# Designing a minibinder against HapK

The target was the REDY-like protein HapK from Hyphomicrobiales.

Target sequence: MHKMYVMYNLKPGVTMEQYRLWSKEIDQRITPGQPGMIRFEIYEMLGSETGGEPFLQIVEDIEVEDFDAWMETTRQQGMAYVESTLPSLIDESSRKIMYGKRIVADLPHGSRPPVPSLGFK

Starting binder sequence: SKEMLKKIEKLADEAGEMLKEEVKKMEDPDLENEDFGRAFAFKVIFNNPVIKSFTEDELELFLSVFMDKFYVYAEPAVKEMKKRNQ

Folding the sequences together gives this model.
């Protein structure tokens, strides 16, 4: 299991409104259902610690079974409409992809929040 | 508004005429797949200055109107493909 981050700026002249709609109607309709995809979350970055613009406008927060297999899946027919439309949206020179493994701590309380009480006694 | 809806309906029909022309150029257009229709609609959005200036709600309405009529726009090409497969 691999953690992935895909990060980029939008192409000049593309609005965040256009991107949000594309993300909802193309990317998030197709990508989560593809082989090897575990979790697919998209973030519009709002700013930086210093109050200025974020380093990159979009962060894709992804978890896949295997990175190399996933990169191959992106070249297959099931991803064609995502991959064929993406170049119209993003500044390709800004695009960065990294992958890695989760660092897990064995904590006394675990890494999950407590289950909320549902009012049962 | 009423005026915005009429404008969007006109733009969606114009996009539908563009779809009909583009499909004629394709050997095997994926006309039974709504993802094809959505991808085409985004091609229109990014290349039409009026639509490109829309708010998110207006873009969503344009996409909805276009997709509600996608099969109407695609019908001539679907009939031609069905005829060839007989």
């Amino acid at each position: 299991m691999h953690k992935m981050y895909v990060m980029y700026n939008l192409k000049p002249g593309v609005t965040m409104e256009q991107y949000r709609l594309w993300s909802k109607e193309i990317d998030q309709r197709i990508t989560p259902g593809q082989p090897g995809m575990i979790r697919f979350e998209i973030y519009e970055m709002l700013g930086s610690e210093t109050g200025g613009e974020p380093f990159l406008q979009i962060v894709e927060d992804i978890e896949v079974e295997d990175f190399d297999a996933w990169m191959e899946t992106t070249r297959q027919q099931g991803m064609a409409y995502v991959e064929s439309t993406l170049p119209s949206l993003i500044d390709e020179s800004s695009r960065k992809i990294m992958y890695g493994k989760r660092i897990v701590a064995d904590l006394p309380h675990g890494s999950r929040p407590p289950v909320p009480s549902l009012g049962f006694k | 508004s009423k005026e915005m809806l009429k404008k969007i309906e006109k733009l969606a029909d114009e996009a539908g005429e563009m779809l009909k022309e583009e499909v004629k150029k394709m050997e095997d257009p994926d006309l039974e797949n709504e993802d094809f229709g959505r991808a085409f609609a985004f091609k229109v959005i990014f290349n039409n200055p009026v639509i490109k200036s829309f708010t998110e709600d207006e873009l969503e309405l344009f996409l909805s109107v276009f997709m509600d009529k996608f099969y109407v726009y695609a019908e001539p090409a679907v009939k031609e493909m069905k005829k060839r497969n007989q």

Nothing was measured experimentally; all structures and binding effects were computational predictions.

Mutant 1. The binder received p.Asp35Tyr and p.Arg38Lys in helix 2 and p.Lys52Thr in helix 3. Asp35 had rested against target Ile30 and Tyr81, Arg38 against target Glu25, Ile26 and the similarly charged Arg29, and Lys52 had hydrogen-bonded to the backbone of target Gly13. The predicted interaction benefited, and this became the working design. Tyr35 added contacts with target Ile26 and Arg29, Lys38 formed a salt bridge with target Glu25 and a hydrogen bond to its backbone, and the Thr52 backbone bonded to target Gln18. Broader packing and charge pairing probably helped, although no edit could be credited alone.

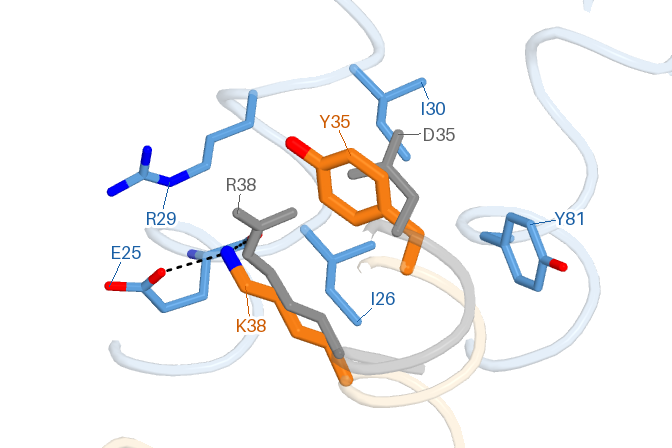
Binder edits p.Arg38Lys and p.Asp35Tyr, with old side chains in gray, new ones in orange, and target Glu25, Ile26, Arg29, Ile30 and Tyr81 in blue. Throughout, dashed lines are the polar contacts of just the one model drawn; the discussion ignores those that don't recur across predictions.

Mutant 2. The helix 2 edits p.Lys38Arg and p.Ala39Gly replaced the lysine paired with target Glu25 and an alanine touching target Tyr81. The predicted effect was much weaker binding, and neither was kept. Arg38 retained the salt bridge, while Gly39 only grazed target Ile26 and Thr85. Glycine may have cost both packing and helix stability, but its effect was not separated from that of arginine.

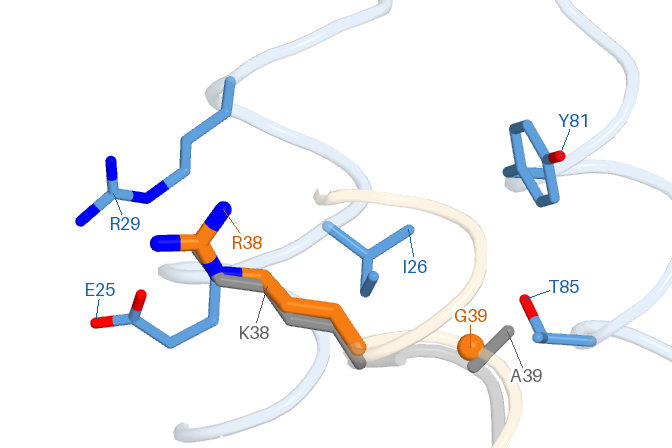
Edits p.Lys38Arg and p.Ala39Gly beside target Glu25, Ile26, Arg29, Tyr81 and Thr85.

Mutant 3. Here p.Tyr35Arg was paired with p.Ile51Arg in helix 3. Tyr35 had covered target Ile26, Arg29, Ile30 and Tyr81, whereas Ile51 had hardly reached target Gln18. Introducing the pair was predicted to lower binding greatly, and it was discarded. Arg35 held only target Ile30 and Tyr81, and Arg51 remained marginal. Binder Lys38 and Leu63 also lost packing, suggesting a poorer fit beyond the edited sites.

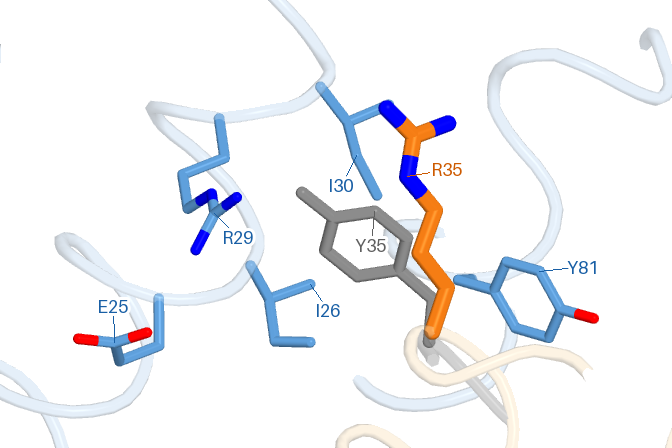
Edit p.Tyr35Arg among target Glu25, Ile26, Arg29, Ile30 and Tyr81.

Mutant 4. The edit p.Tyr35Arg was next made alone, replacing the same broadly packed ring. Engineered into the working design, it sharply loosened modelled binding, so tyrosine stayed. Arg35 again lost target Ile26 and Arg29, and this edit was evidently enough for a large penalty. A flexible, positive side chain probably suited neither the nonpolar isoleucines nor the positive Arg29 of the target.

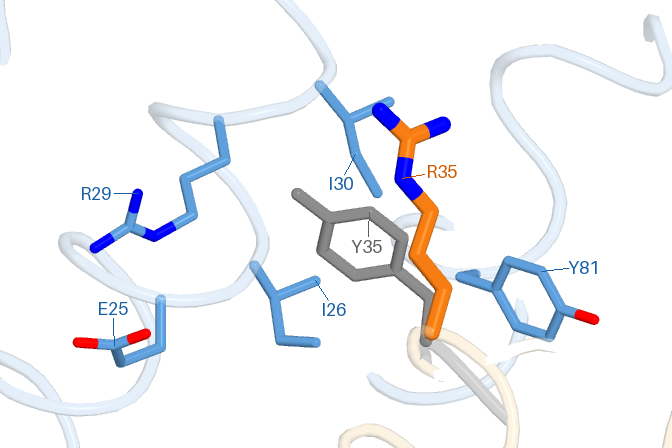
Edit p.Tyr35Arg with target Ile26, Arg29, Ile30 and Tyr81.

Mutant 5. This mutant combined p.Asp30Glu, p.Tyr35Ala and p.Glu60Asp. Loop residue Asp30 had hydrogen-bonded to target Tyr81, which Tyr35 also touched, and Glu60 in helix 4 had contacted target Leu21 and formed a salt bridge with target Lys24. The set was expected to weaken binding severely and was dropped. No reliable bound arrangement emerged, so new contacts could not be read. Losing the ring at binder position 35 was one plausible cause.

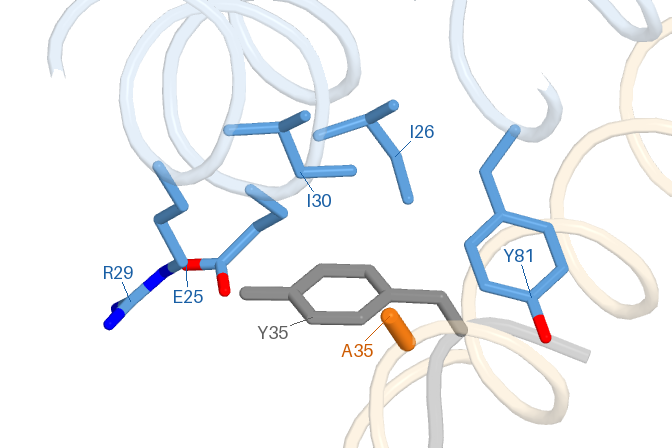
Edit p.Tyr35Ala near target Glu25, Ile26, Arg29, Ile30 and Tyr81.

Mutant 6. The single edit p.Tyr35Val put a small, branched side chain in place of the ring spanning target Ile26, Arg29, Ile30 and Tyr81. The computed interaction suffered badly, and the working design stood. Val35 reached only target Tyr81, and binder Lys38 slipped off target Ile26. Being nonpolar was apparently insufficient here without the reach and breadth of a ring.

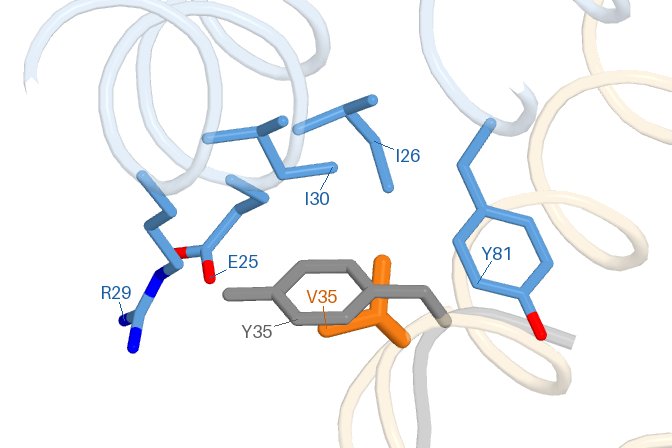
Edit p.Tyr35Val beside target Glu25, Ile26, Arg29, Ile30 and Tyr81.

Mutant 7. The edits were p.Tyr35Lys, p.Ile45Thr and p.Glu56Asn. Besides the tyrosine, they replaced a helix 2 isoleucine touching target Gln18 and a helix 4 glutamate that lay against target Glu17 and paired with target Arg20. The expected effect was far weaker binding, and none was retained. The binder could not be placed with confidence. Giving up both the ring and a salt bridge may have been responsible.

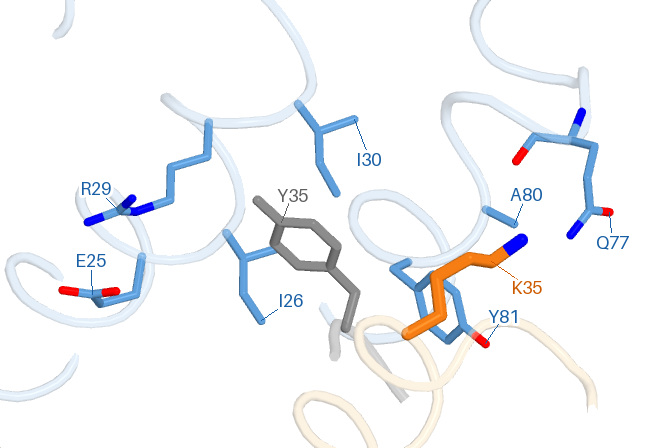
Edit p.Tyr35Lys, laid onto the earlier design's pose, with target Ile26, Arg29, Ile30, Gln77, Ala80 and Tyr81.

Mutant 8. The edit p.Ile45Pro changed only the helix 2 residue resting on target Gln18. Introducing it lowered predicted binding drastically, so isoleucine remained. The model offered no trustworthy placement of the binder. Proline lacks the backbone amide hydrogen used in helical bonding, so it probably distorted the helix that supplied much of the interface.

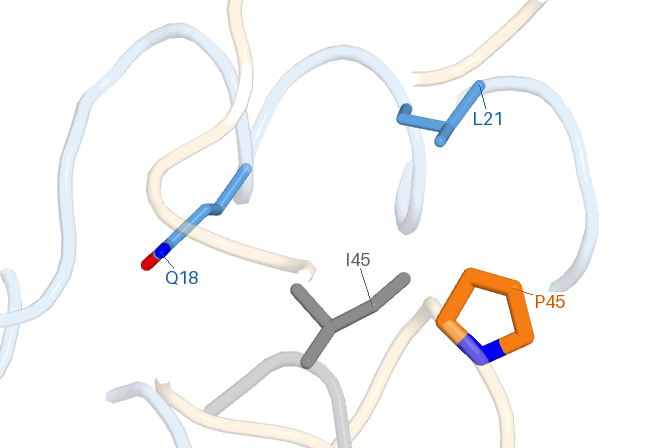
Edit p.Ile45Pro, laid onto the earlier design's pose, with target Gln18 and Leu21.

Mutant 9. In helix 3, p.Ile51Phe replaced a residue that had only brushed target Gln18. It tightened modelled binding and was carried forward in the working design. Phe51 hydrogen-bonded to target Gln18 through its backbone, although binder Glu60 lost its salt bridge to target Lys24 and sat near the like-charged target Glu25. Since the new bond did not involve the ring, phenylalanine may have acted by settling the helix's position.

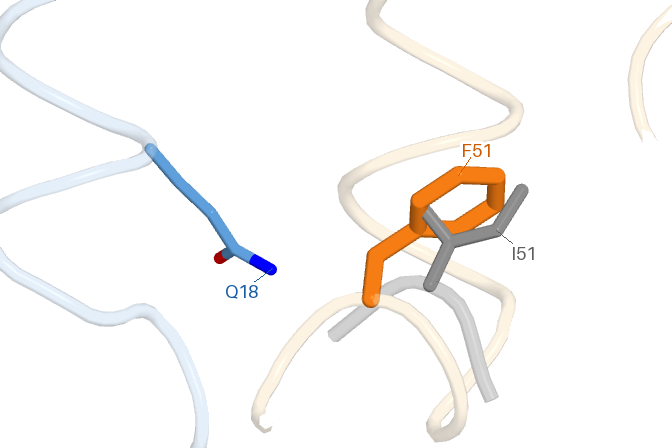
Edit p.Ile51Phe next to target Gln18.

Mutant 10. This mutant carried p.Ala39Ser, p.Ile45Tyr and p.Phe54Glu. Ala39 had touched target Tyr81, Ile45 had touched target Gln18, and loop residue Phe54 had skimmed target Glu17. The combination was expected to weaken binding and was set aside. Ser39 kept its partner, Tyr45 largely lost its own, and Glu54 met target Thr15. Binder Tyr35 and Lys38 left target Ile26, and binder Glu32 displaced Asp30 as the hydrogen-bond partner of target Tyr81, suggesting an unfavorable shift across the interface.

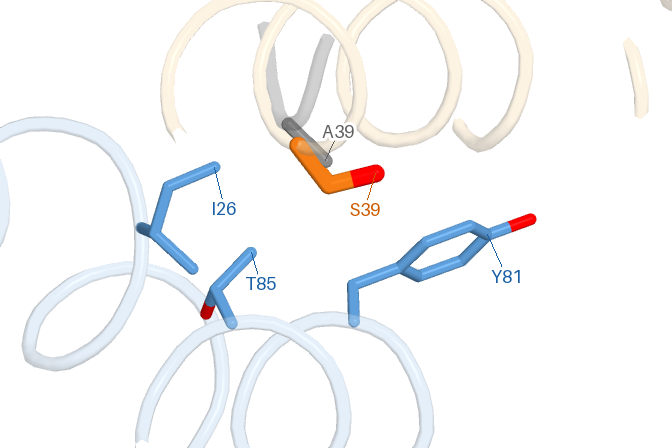
Edit p.Ala39Ser with target Ile26, Tyr81 and Thr85.

Mutant 11. The edit p.Asn33Gln lengthened a loop residue in faint contact with target Tyr81. The predicted interaction suffered, and asparagine was kept. Gln33 made no lasting contact, and binder Asp30 lost its hydrogen bond to target Tyr81. One extra methylene may have been enough to disturb the loop.

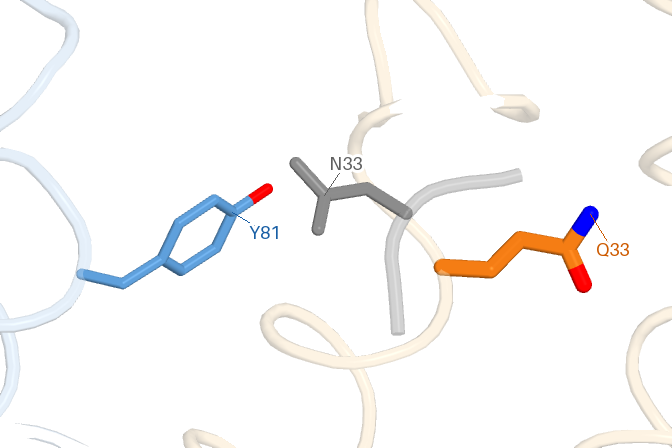
Edit p.Asn33Gln near target Tyr81.

Mutant 12. The edits p.Tyr35Trp, p.Ala39Thr and p.Thr52Tyr enlarged three side chains. Tyr35 and Ala39 had shared target Tyr81, while Thr52 had lightly touched target Gly13, Thr15 and Gln18. The computed effect was much weaker binding, and all were rejected. Trp35 kept the tyrosine's partners, Thr39 added target Thr85, and Tyr52 lay against target Gly13. However, binder Asp30 and Phe51 lost their hydrogen bonds, and binder Phe36 left target Tyr81. The added bulk may have unseated these contacts, and new hydrogen bonds elsewhere apparently did not compensate.

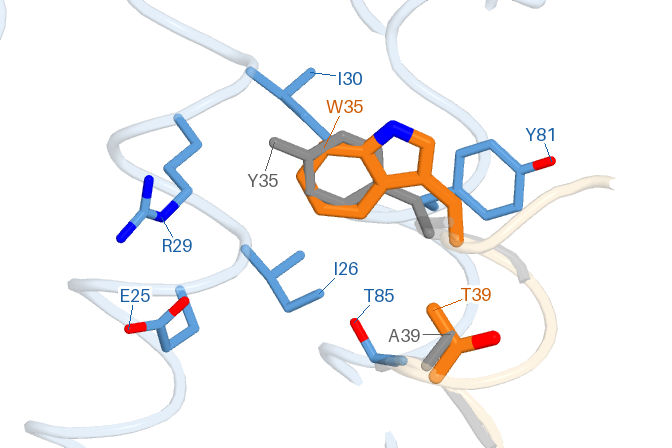
Edits p.Tyr35Trp and p.Ala39Thr among target Ile26, Arg29, Ile30, Tyr81 and Thr85.

Mutant 13. Here p.Asp30Val accompanied p.Phe42Tyr. Asp30 had bonded to target Tyr81, and Phe42 in helix 2 had nestled among target Leu21, Trp22, Glu25 and Ile26. Introducing both lowered computed binding, so neither was adopted. Tyr42 kept those neighbors and added a hydrogen bond to the backbone of target Leu21, but Val30 had no stable partner, and binder Glu56 lost target Glu17 and Arg20. Those losses probably outweighed the gains.

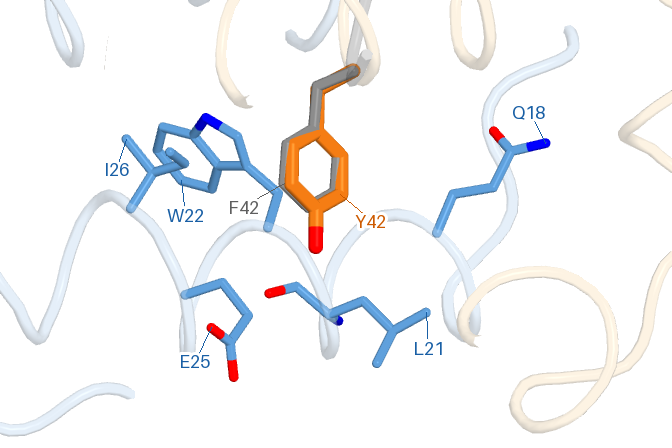
Edit p.Phe42Tyr among target Gln18, Leu21, Trp22, Glu25 and Ile26.

Mutant 14. The edits p.Phe36Met and p.Leu63Ser replaced a helix 2 ring lying on target Tyr81 and a helix 4 leucine lying on target Leu21 and Glu25. Built into the working design, they loosened predicted binding and were not kept. Met36 still touched target Tyr81, but Ser63 made no steady contact and the binder's Asp30 hydrogen bond disappeared. Serine was probably too short and polar to replace leucine, though methionine may also have contributed.

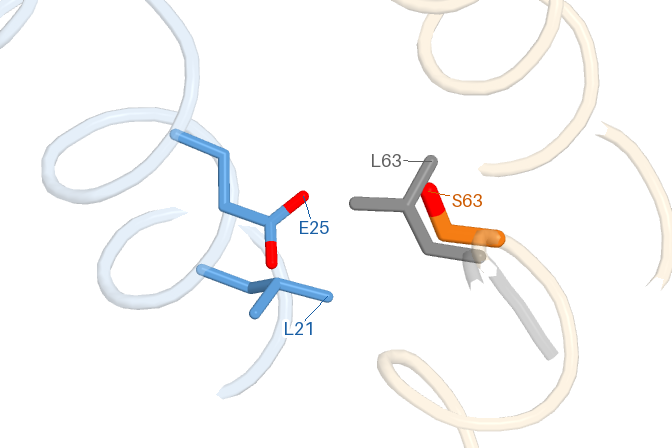
Edit p.Leu63Ser opposite target Leu21 and Glu25.

Mutant 15. The edits p.Gly16Ala in helix 1 and p.Arg84Lys in helix 4 changed binder residues that had no persistent contact with the target. The pair was expected to improve binding and entered the working design. Neither new residue engaged the target, but binder Asp30 now packed against target Tyr81, and binder Lys43 against target Ser84 and Thr85. Any benefit seemed indirect, perhaps because alanine favors a helix more than glycine does, although the edits were not tested separately.

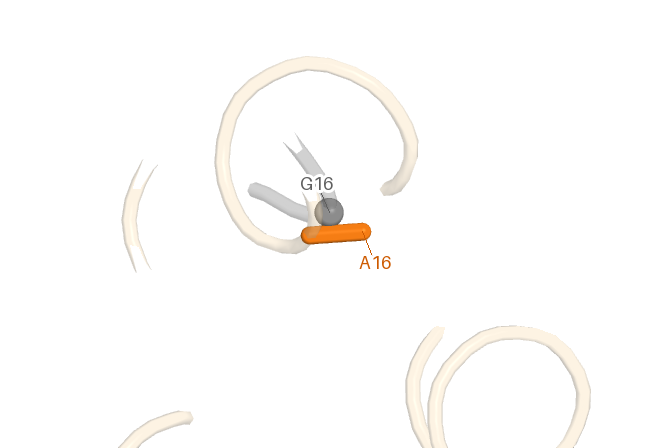
Edit p.Gly16Ala, with no target residue close enough to be drawn.

Mutant 16. This mutant combined p.Phe42Asn, p.Phe46Met and p.Glu56Asp. On the target, Phe42 had touched Leu21, Trp22, Glu25 and Ile26; Phe46 had touched Val14, Gln18, Trp22, Ser88 and Leu89; and Glu56 had paired with Arg20 and Lys24. The predicted interaction was essentially unaffected, and the working design stayed as it was. Asn42 traded its packing for a hydrogen bond to target Ser88, Met46 kept all its partners except target Trp22, and Asp56 retained the bridge to target Arg20. New contacts from binder Lys38, Ile45 and Leu59 may have offset the losses.

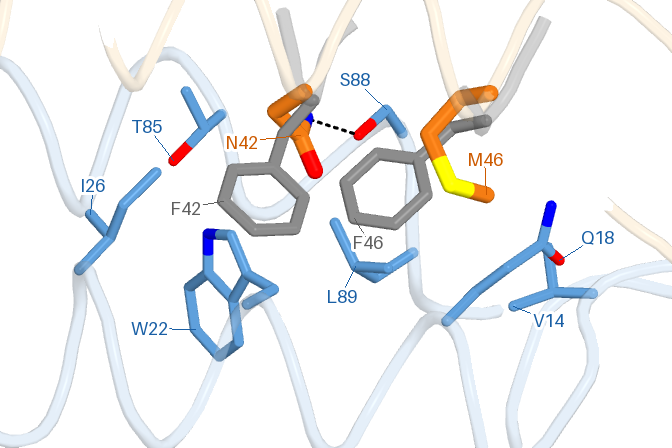
Edits p.Phe46Met and p.Phe42Asn with target Val14, Gln18, Trp22, Ile26, Ser88 and Leu89.

Mutant 17. The loop edit p.Phe54Glu was made alone, at a residue that had scarcely met target Glu17. The predicted effect was weaker binding, so phenylalanine stayed. Glu54 was just as peripheral, and the contacts did not explain the result.

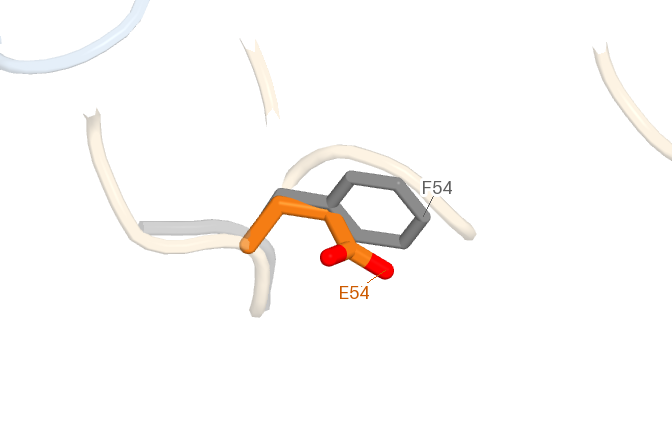
Edit p.Phe54Glu, with no target residue near enough to appear.

Mutant 18. The edits were p.Ala39Arg, p.Asn47Ser and p.Thr55Val. Ala39 had touched target Tyr81, Asn47 in helix 2 had hydrogen-bonded to target Ser88, and loop residue Thr55 had grazed target Glu17. Introducing them was predicted to lower binding greatly, and they were discarded. Arg39 added contacts with target Ser84 and Thr85, but binder Lys43 lost those same partners, and neither Ser47 nor Val55 held the target. Crowding by arginine and the missing Asn47 bond were both plausible causes.

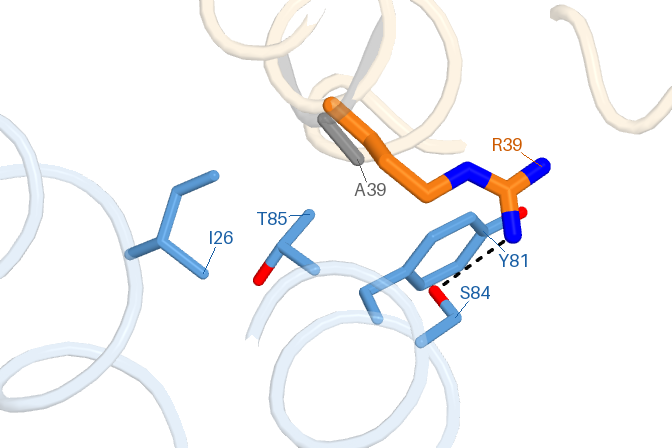
Edit p.Ala39Arg beside target Ile26, Tyr81, Ser84 and Thr85.

The best design overall was mutant 15, which carried p.Gly16Ala, p.Asp35Tyr, p.Arg38Lys, p.Ile51Phe, p.Lys52Thr and p.Arg84Lys. Its interface was modelled with confidence, and its predicted binding was far better than that of the starting design.

Final binder sequence: SKEMLKKIEKLADEAAEMLKEEVKKMEDPDLENEYFGKAFAFKVIFNNPVFTSFTEDELELFLSVFMDKFYVYAEPAVKEMKKKNQ

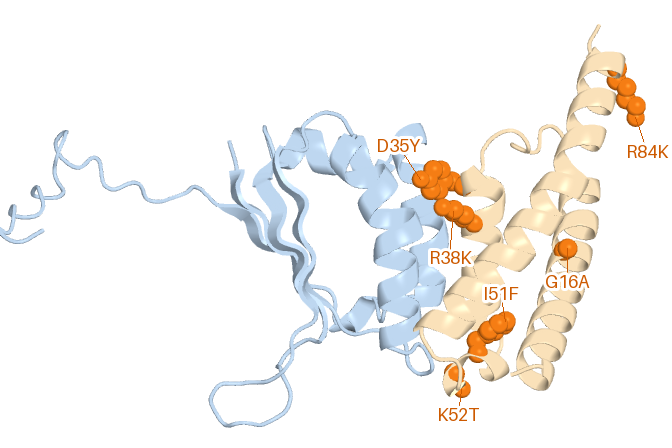
The whole final complex, with the target in pale blue, the binder in pale orange, and side chains that differ from the start as orange spheres.

The predictions most clearly favored tyrosine at binder position 35, spread across target Ile26, Arg29, Ile30 and Tyr81. Around it, they favored Asp30 bonding to target Tyr81, Phe36 and a small Ala39 packing against that same ring, and Lys38 pairing with target Glu25, although these preferences rested on combined edits. Binder Phe42, Ile45, Phe46, Leu59 and Leu63 supplied nonpolar packing around target Gln18, Leu21 and Trp22, with positions 42 and 46 accepting nonaromatic residues in one combination. The favored polar contacts joined an acidic residue 56 to target Arg20, Asn47 to target Ser88, and the Phe51 backbone to target Gln18.

The predictions disfavored small or charged residues at binder position 35, proline at 45, glutamine at 33 and glutamate at 54. They also went against every combination that replaced Ala39 or Leu63, and every mutant that lost the Asp30 hydrogen bond. Overall, they favored preserving the contacts around target Tyr81 over gaining new ones at their expense.